# Substitutions in an antibody Fv around a target tryptophan

A tryptophan on a helix near the target's N terminus lies between the heavy and light chains of the starting antibody Fv. The target is a type I restriction-modification system subunit M N-terminal domain-containing protein from Micrococcales. All structures here are modelled, and their effects on binding are estimates untested by experiment.

Target sequence: MPSKPGANFIWSIANLLRGPYKPKEYGDVVLPMTILRRLDCVLAATKDAVLSEQKRSGDRTAKDLLDVKLRKAAKYSFYNTSPYTLPSLTGDSANIKANLLSYVDGFSDNVRDVFTRFGFEEQVQRLEEANALYLVVQESHRPSPTTREHGVRGRPPGDRRY

Starting Fv: VH: QVQLVQSGAEVKKPGSSVKVSCKASGGSSSFSRSIYSWVRQAPGQGLEWMGGIFHFLDEENYAQKFQGRVTITADESTSTAYMELSSLRSEDTAVYYCARLTFTGAMDVWGQGTTVTVSS VL: DIQMTQSPSSVSTSVGDRVTITCRASQDISKALAWYQQKPGKAPKLLIYDASSLDSGVPSRFSGSGSGTDFTLTISTLQPEDFATYYCQQTRSEYLTFGGGTKVDIK

Backbone model:
């Protein structure tokens, strides 16, 4: 019985923003966090294979060839080489900002471009200043036991022109 | 600034289906970054939320009352959302509205409404 | 589902009067509440979101208050164009629900 993560997840984030954010600003947080959660879930099954390939080849392989190997290990046109997953970020609250940005930096270039277009680093800084960053990250990985589904067709979820 | 224009009135027989369209135009916001919702209002009655579509997630959410009878879809290329209600009954006679949700959950833009009449 | 109870169901009133409409949620919804105005034959129009924030272009005679379970819409000095039906809506849950409506009629 898979849960329906979209609406519930979006409302969970929005309720944390109610007060410190204006309505026009919610999308700048909700959309990239939604994309981040979906990417983390989609990549979960192959994440260990990607990390193993990075460890095996990372320093000895030209960037373009490494990219091909990592895409093959991920079984998607995108991947993440950070040791973090979205759930693991809340284990170190003191460094949540740095660790989240490091996690985003671990994505392949095509995914990093999506977060750049959202101005995500600026939003993470603002969330930290509002004392909301930890709670937003915590809500972004609430477990859904059957939602590790991987229905994508080899392109990232944020591909629809934001 | 954003406008939602709905398809025209429909007269239907019990047991059939109706599909209402809602085309978004104007504004600077992408159709795919918005949430669209459907609300109906029977004659002389209040507002009743039916469900919505989170296009950027390819996800739909339905009120329990309509689960199994309603299908909400969207076509990004035409900036159009659709609501299809099946197994129509006379109690489904109503005006059907589409509305855009803000991320606060409020409905800040509404279509003009589509009257659906279900009669023998 | 979160049930929303509006009262009164109708009110007869005059231009210039102060009108107060209440809305009660079946559980704590914090400030996640919107108010709508609907005139006959027209789509609803958003007045207030987050319990107390006026939507763009809404006259300042409209105000909202409350948090938790009890909410109020106030029209400080009723104008002729304010005769309409008013609905509250909770936005706390992904399963949105409306109140039953309050019809504000000319006396």
């Amino acid at each position: 019985m898979p849960s329906k993560p979209g609406a519930n997840f979006i409302w969970s984030i929005a309720n944390l923003l109610r007060g410190p954010y204006k309505p026009k600003e919610y999308g700048d947080v909700v959309l990239p966090m939604t994309i981040l959660r979906r990417l983390d879930c989609v990549l979960a099954a192959t994440k260990d294979a990607v990390l193993s390939e990075q460890k095996r080849s990372g320093d000895r392989t030209a960037k373009d060839l490494l990219d091909v190997k990592l895409r093959k290990a991920a079984k998607y046109s995108f991947y993440n080489t950070s040791p973090y997953t979205l759930p693991s970020l809340t284990g170190d609250s003191a460094n949540i900002k740095a660790n989240l940005l490091s996690y985003v930096d671990g994505f392949s270039d095509n995914v990093r471009d999506v977060f750049t277009r959202f101005g995500f680093e600026e939003q993470v800084q603002r969330l930290e200043e509002a004392n909301a960053l930890y709670l937003v990250v915590q809500e972004s990985h609430r477990p859904s036991p059957t939602t590790r589904e991987h229905g994508v067709r080899g392109r990232p979820p944020g591909d629809r022109r934001y | 600034q954003v406008q939602l224009v709905q398809s025209g009135a429909e007269v239907k027989k019990p047991g059939s289906s109706v599909k209402v369209s809602c085309k978004a135009s104007g504004g600077s916001s992408s159709f795919s970054r918005s949430i669209y919702s459907w609300v109906r209002q029977a004659p002389g009655q209040g507002l009743e939320w039916m469900g919505g579509i989170f296009h950027f997630l390819d996800e739909e959410n339905y009120a329990q009352k309509f689960q199994g009878r309603v299908t909400i879809t969207a076509d990004e290329s035409t900036s159009t959302a659709y609501m299809e209600l099946s197994s129509l009954r006379s109690e489904d006679t109503a005006v059907y509205y589409c509305a855009r949700l803000t991320f606060t959950g409020a409905m800040d833009v509404w279509g003009q409404g589509t009257t659906v009449t279900v009669s023998s | 589902d979160i049930q929303m109870t509006q009262s009164p169901s109708s009110v007869s009133t005059s231009v210039g009067d102060r009108v107060t409409i209440t809305c009660r949620a079946s559980q704590d919804i914090s400030k996640a509440l919107a108010w709508y105005q609907q005139k006959p034959g027209k789509a609803p129009k958003l007045l207030i979101y987050d319990a107390s924030s006026l939507d763009s272009g809404v006259p300042s005679r409209f105000s909202g208050s409350g948090s938790g379970t009890d909410f109020t819409l106030t029209i400080s000095t009723l104008q002729p164009e304010d005769f309409a039906t008013y609905y509250c809506q909770q936005t706390r849950s992904e399963y949105l629900t409306f109140g039953g409506g309050t019809k504000v009629d000319i006396k």

The prefixes H: and L: mark the binder's heavy and light chains, and unprefixed residues belong to the target. Numbering is sequential along each chain and follows no antibody scheme. Each trial modifies the reference, the best design so far, which changes only when stated.

## 1. H:F54G

In CDR-H2, H:Phe54 rests against Ala7, Ile10 and Trp11. The substitution produces weaker predicted binding. Glycine keeps no stable contact, the Fv shifts, and H:Leu57 leaves Gly6. The ring probably steadies the loop by covering this nonpolar helix face.

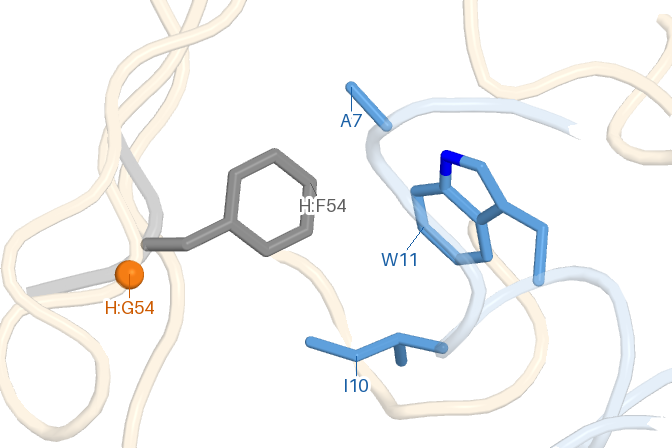
H:F54G beside Ala7, Ile10 and Trp11, with old side chains in gray, new ones in orange and target residues in blue. Only one of the repeated predictions is pictured each time, with dashes for its possible hydrogen bonds; the text counts only contacts that most of the models share.

## 2. H:R33K/H:F54S

H:Arg33, in CDR-H1, touches Leu31 and Tyr162, while H:Phe54 covers the Trp11 helix. This variant is predicted to reduce affinity. The complex cannot be modelled reliably, so its contacts are unknown. Losing the ring is a plausible cause, given trial 1, but lysine may contribute.

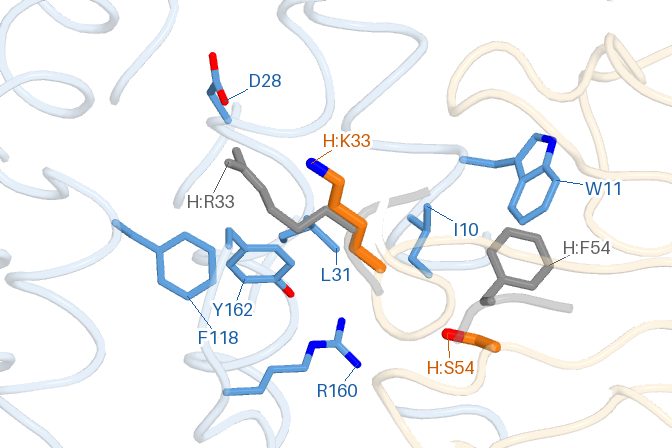
H:R33K/H:F54S with target residues including Ile10, Trp11 and Leu31.

## 3. H:L101G/L:S93Y

H:Leu101 in CDR-H3 lies against Trp11, which L:Ser93 in CDR-L3 only grazes. With both replaced, the target is predicted to be engaged less well than by the reference. Glycine loses Trp11, tyrosine reaches Lys4 and Pro5, and H:Phe54 moves from Ala7 and Trp11 to Leu31. Either substitution could drive this rearrangement.

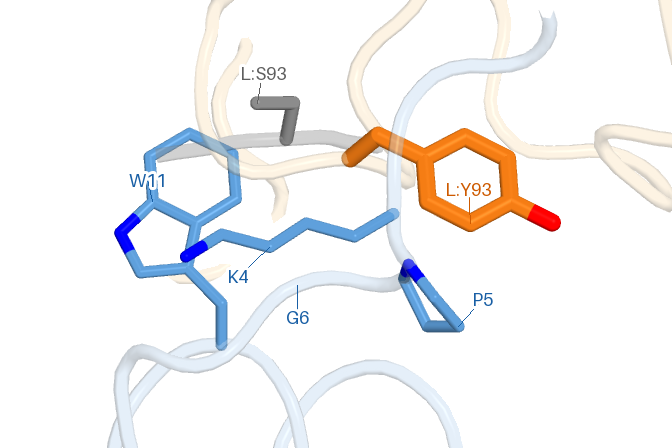
L:S93Y beside Lys4, Pro5, Gly6 and Trp11.

## 4. H:I35A/L:L96I

Consider next H:Ile35 in CDR-H1 and L:Leu96 in CDR-L3, both marginal neighbours of Trp11. Replacing them hurts predicted binding. Neither new residue holds a contact, L:Ala32 leaves Arg18, and L:Arg92 loses its backbone hydrogen bond to Asn15. One or both original side chains may support the surrounding loops.

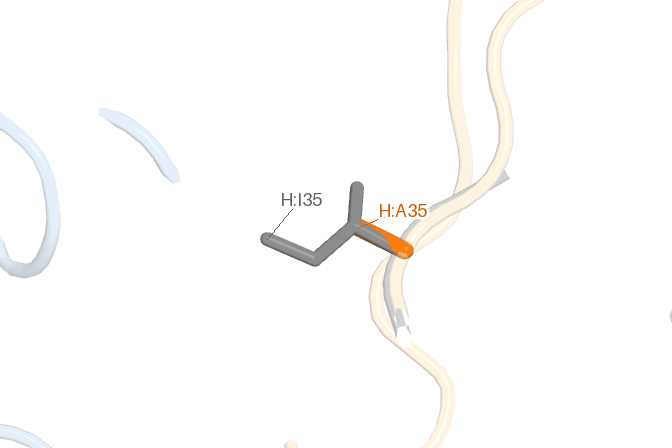
H:I35A, with the old binder overlaid on the new pose and no target residue within drawing range.

## 5. H:F56L

H:Phe56, in CDR-H2, nestles among Ile10, Leu31, Thr34 and Tyr162. Leucine here yields weaker computed binding. It only brushes Leu31, and the Fv shifts, drawing H:Phe54 off Ala7 and Trp11. Hydrophobicity alone seems insufficient without the ring's breadth.

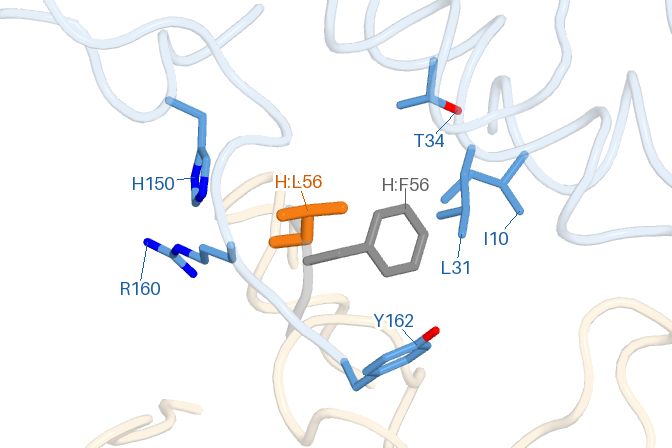
H:F56L with target residues including Ile10, Leu31, Thr34 and Tyr162.

## 6. H:L101W

This substitution enlarges H:Leu101, which contacts Trp11. The variant is predicted to be roughly neutral for affinity and is not retained. The new tryptophan finds no lasting contact, and H:Phe54 moves to Leu31, while H:Phe56 gains Gly158 and Arg160. These gains may offset the losses, suggesting that leucine's contact is not indispensable.

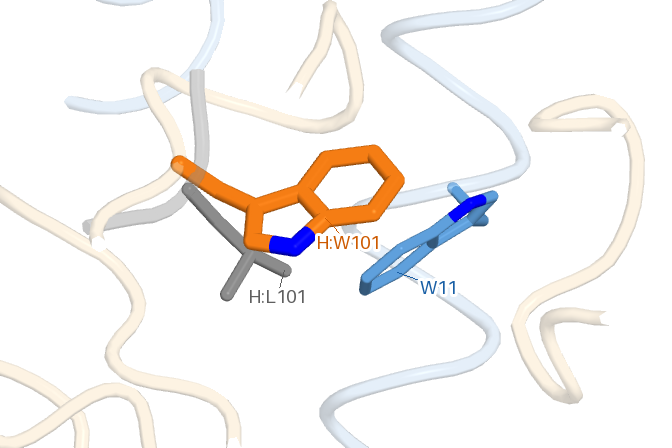
H:L101W beside Trp11.

## 7. H:T104S

H:Thr104, in CDR-H3, sits against Pro23 and Tyr26. With serine in place, the target is predicted to be engaged better, and this design becomes the reference. Serine keeps both contacts and adds a backbone hydrogen bond to Arg18. The L:Thr91 backbone also bonds to Arg18, while L:Asp50 loses packing there but gains a hydrogen bond to Tyr26. Removing a methyl group may let this polar network settle.

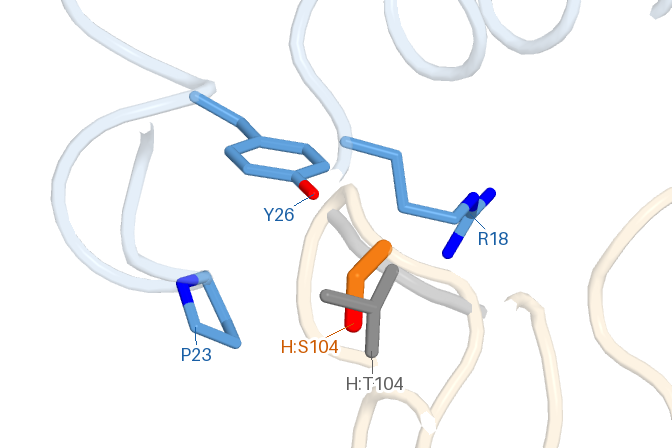
H:T104S beside Arg18, Pro23 and Tyr26.

## 8. H:F56D/L:S93Y

In the new reference, H:Phe56 contacts Leu31, Thr34 and Ile35, and its backbone bonds to Arg38, while the L:Ser93 backbone bonds to Trp11. Replacing both hurts predicted binding severely. Aspartate forms a salt bridge with Arg160, tyrosine merely skims Trp11, and H:Leu57 loses Pro5, Gly6 and Ile10. New salt bridges apparently cannot repay the lost nonpolar packing, although the two substitutions' shares are unresolved.

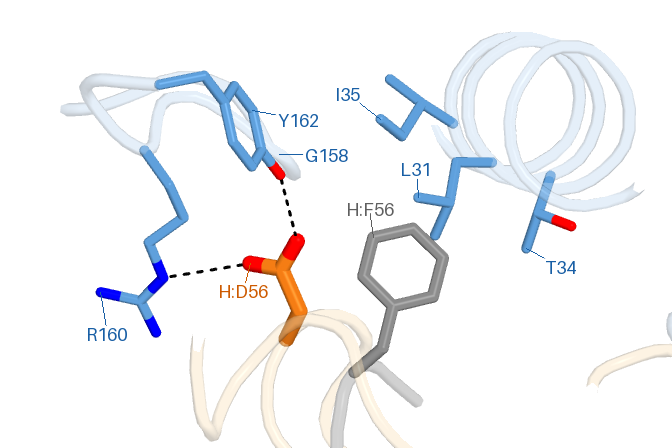
H:F56D with target residues including Leu31, Thr34, Ile35 and Arg160.

## 9. H:L101Q/L:S93K

Both original residues meet Trp11, H:Leu101 by packing and L:Ser93 through its backbone. The pair produces weaker modelled binding. Glutamine preserves the packing, but lysine loses the hydrogen bond and the Fv moves. Every larger residue tried at L:93 accompanies a predicted loss, hinting at limited room, but none is tested alone.

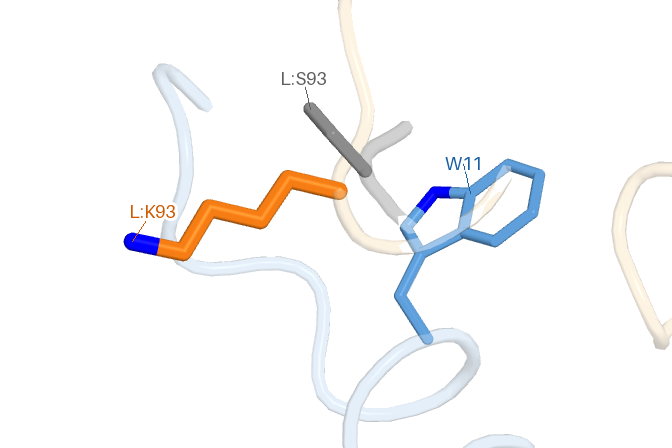
L:S93K beside Trp11.

## 10. L:T91S

L:Thr91, in CDR-L3, bonds through its backbone to Trp11 and Arg18, and through its side chain to Arg18. The serine variant is expected to reduce affinity. It loses these hydrogen bonds despite retaining a hydroxyl. Threonine's branch probably orients the residue, so the exchange that suits H:104 does not transfer here.

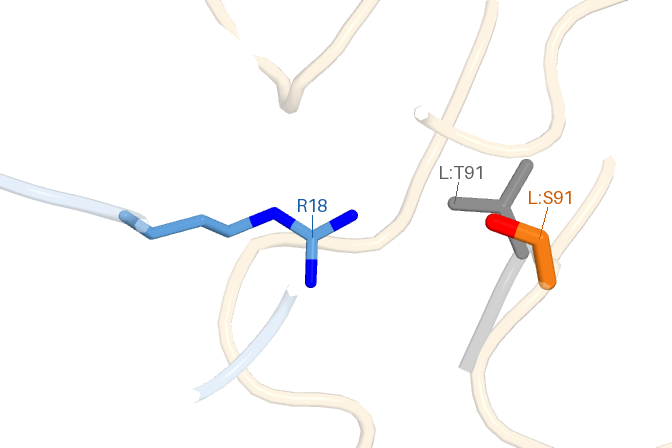
L:T91S beside Arg18, with the old binder overlaid on the new pose.

## 11. H:F56I/H:D58T

H:Phe56 covers Leu31, Thr34 and Ile35, and the nearby H:Asp58 backbone bonds to Lys4. With these substitutions, predicted engagement falls below that of the reference. Isoleucine makes only glancing contact with Leu31 and Arg38, and threonine loses the Lys4 bond. The missing ring is a likely contributor, though its effect is not isolated.

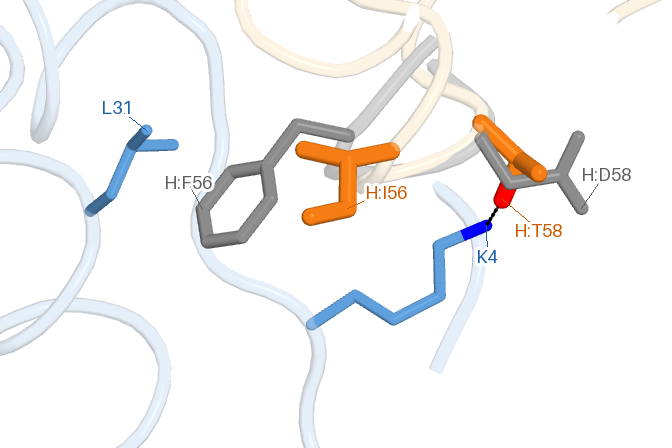
H:F56I/H:D58T near Lys4 and Leu31, with the old binder overlaid on the new pose.

## 12. L:R92T/L:E94T

In CDR-L3, L:Arg92 packs against Asn15 and bonds to it through the backbone, while L:Glu94 touches Ala7, Asn8 and Trp11. The two threonines hurt predicted binding. The Asn15 bond survives, but packing against Asn15 and Asn8 disappears, as does the L:Thr91 bond to Trp11. Shorter side chains may not reach far enough along the helix.

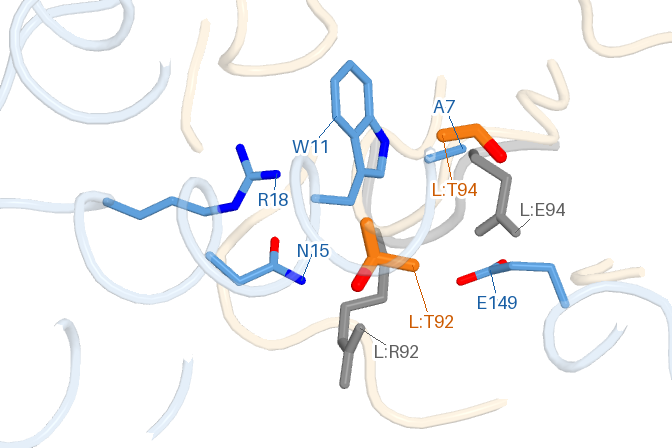
L:R92T/L:E94T near Ala7, Trp11 and Asn15, with the old binder overlaid on the new pose.

## 13. H:F56L

This substitution recurs on the H:Ser104 background, where H:Phe56 lies against Leu31, Thr34 and Ile35. It produces weaker predicted binding. Leucine makes only faint contacts, and H:Leu57 loses Pro5, Gly6 and Ile10. Agreement across both backgrounds suggests that the ring also positions its neighbours.

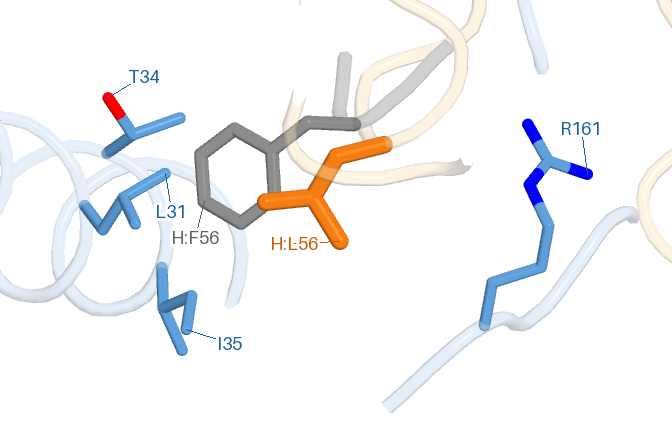
H:F56L near Leu31, Thr34 and Ile35, with the old binder overlaid on the new pose.

## 14. H:F56V/H:L57K

Beside H:Phe56 and its Leu31 patch, H:Leu57 contacts Pro5, Gly6, Ile10 and Thr34, with backbone bonds to Lys4 and Arg38. This variant is predicted to reduce affinity sharply. Valine retains only Leu31, and lysine only Thr34. Less nonpolar surface and a positive charge near Lys4 and Arg38 may both be responsible.

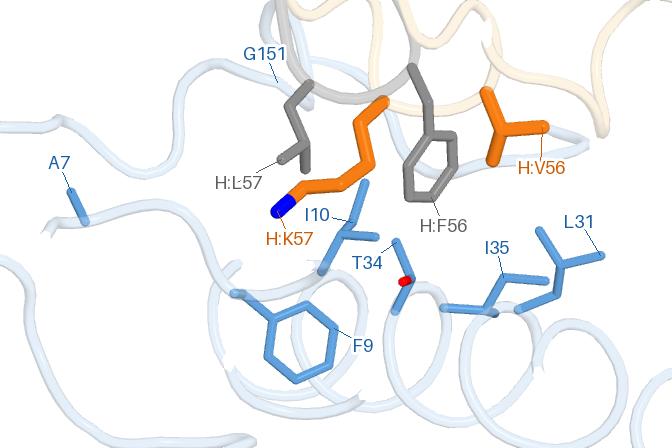
H:F56V/H:L57K with target residues including Ile10, Leu31 and Thr34.

## 15. H:R33E/H:T102L

H:Arg33 touches Leu31, and H:Thr102, in CDR-H3, touches Pro23. With both substitutions in place, the target is predicted to be engaged better, and the variant becomes the reference. Glutamate keeps Leu31, while leucine extends across Pro23 and Lys24, although H:Arg100 now approaches the like-charged Lys24. Added packing or a charge better suited to the target's arginines could explain the gain, but neither substitution is isolated.

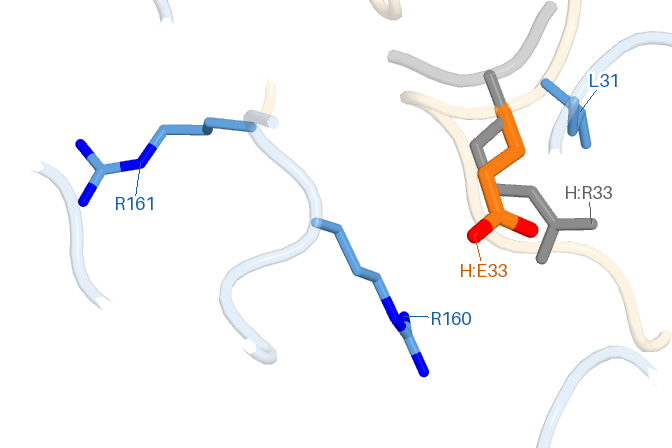
H:R33E with Leu31, Arg160 and Arg161.

## 16. H:E33Y

Here tyrosine replaces H:Glu33, which rests on Leu31. The substitution hurts predicted binding. Tyrosine also contacts Leu31, so the contacts do not explain the difference. Glutamate may offer favourable longer-range electrostatics.

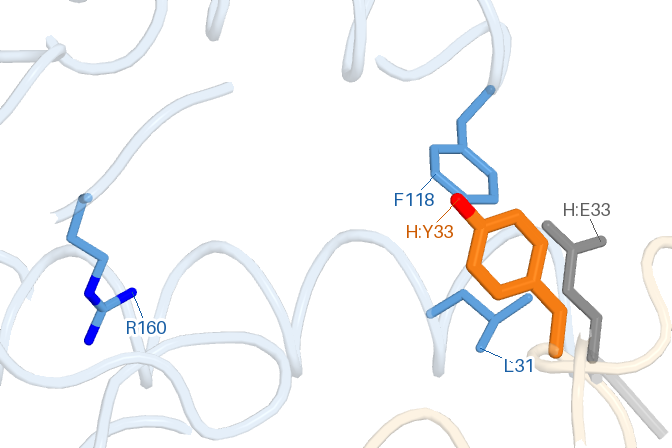
H:E33Y with Leu31, Phe118 and Arg160.

## What the target asks of a binder

The best design comes from trial 15 and carries H:R33E/H:T102L/H:T104S. Its predicted binding is far better than that of the starting Fv, and its modelled interface is moderately confident.

Final Fv: VH: QVQLVQSGAEVKKPGSSVKVSCKASGGSSSFSESIYSWVRQAPGQGLEWMGGIFHFLDEENYAQKFQGRVTITADESTSTAYMELSSLRSEDTAVYYCARLLFSGAMDVWGQGTTVTVSS VL: DIQMTQSPSSVSTSVGDRVTITCRASQDISKALAWYQQKPGKAPKLLIYDASSLDSGVPSRFSGSGSGTDFTLTISTLQPEDFATYYCQQTRSEYLTFGGGTKVDIK

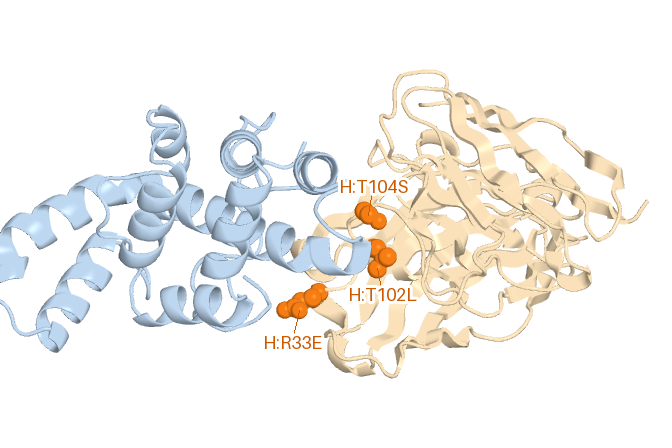
The final complex, with the target in pale blue, the binder in pale orange and substituted side chains as orange spheres.

The predictions favour broad nonpolar coverage of the helices, with phenylalanine at H:54 against Ile10 and Trp11, phenylalanine at H:56 against Leu31 and Thr34, and leucine at H:57. H:Phe103 spans Ile10, Tyr26, Val30 and Leu31 but is never varied. H:101 tolerates either leucine or tryptophan.

Around Arg18, they favour a small serine at H:104 and a branched threonine at L:91, alongside the L:Asp50 salt bridge. Glutamate at H:33 with leucine at H:102 is favoured as a pair. Evidence from paired substitutions also supports keeping long side chains at L:92 and L:94, a small one at L:93, and H:Ile35 and L:Leu96 near Trp11.

The predictions discourage removing either CDR-H2 ring, swapping H:Glu33 for tyrosine, and, above all, combinations that put charge at H:56 or H:57, even when new salt bridges form.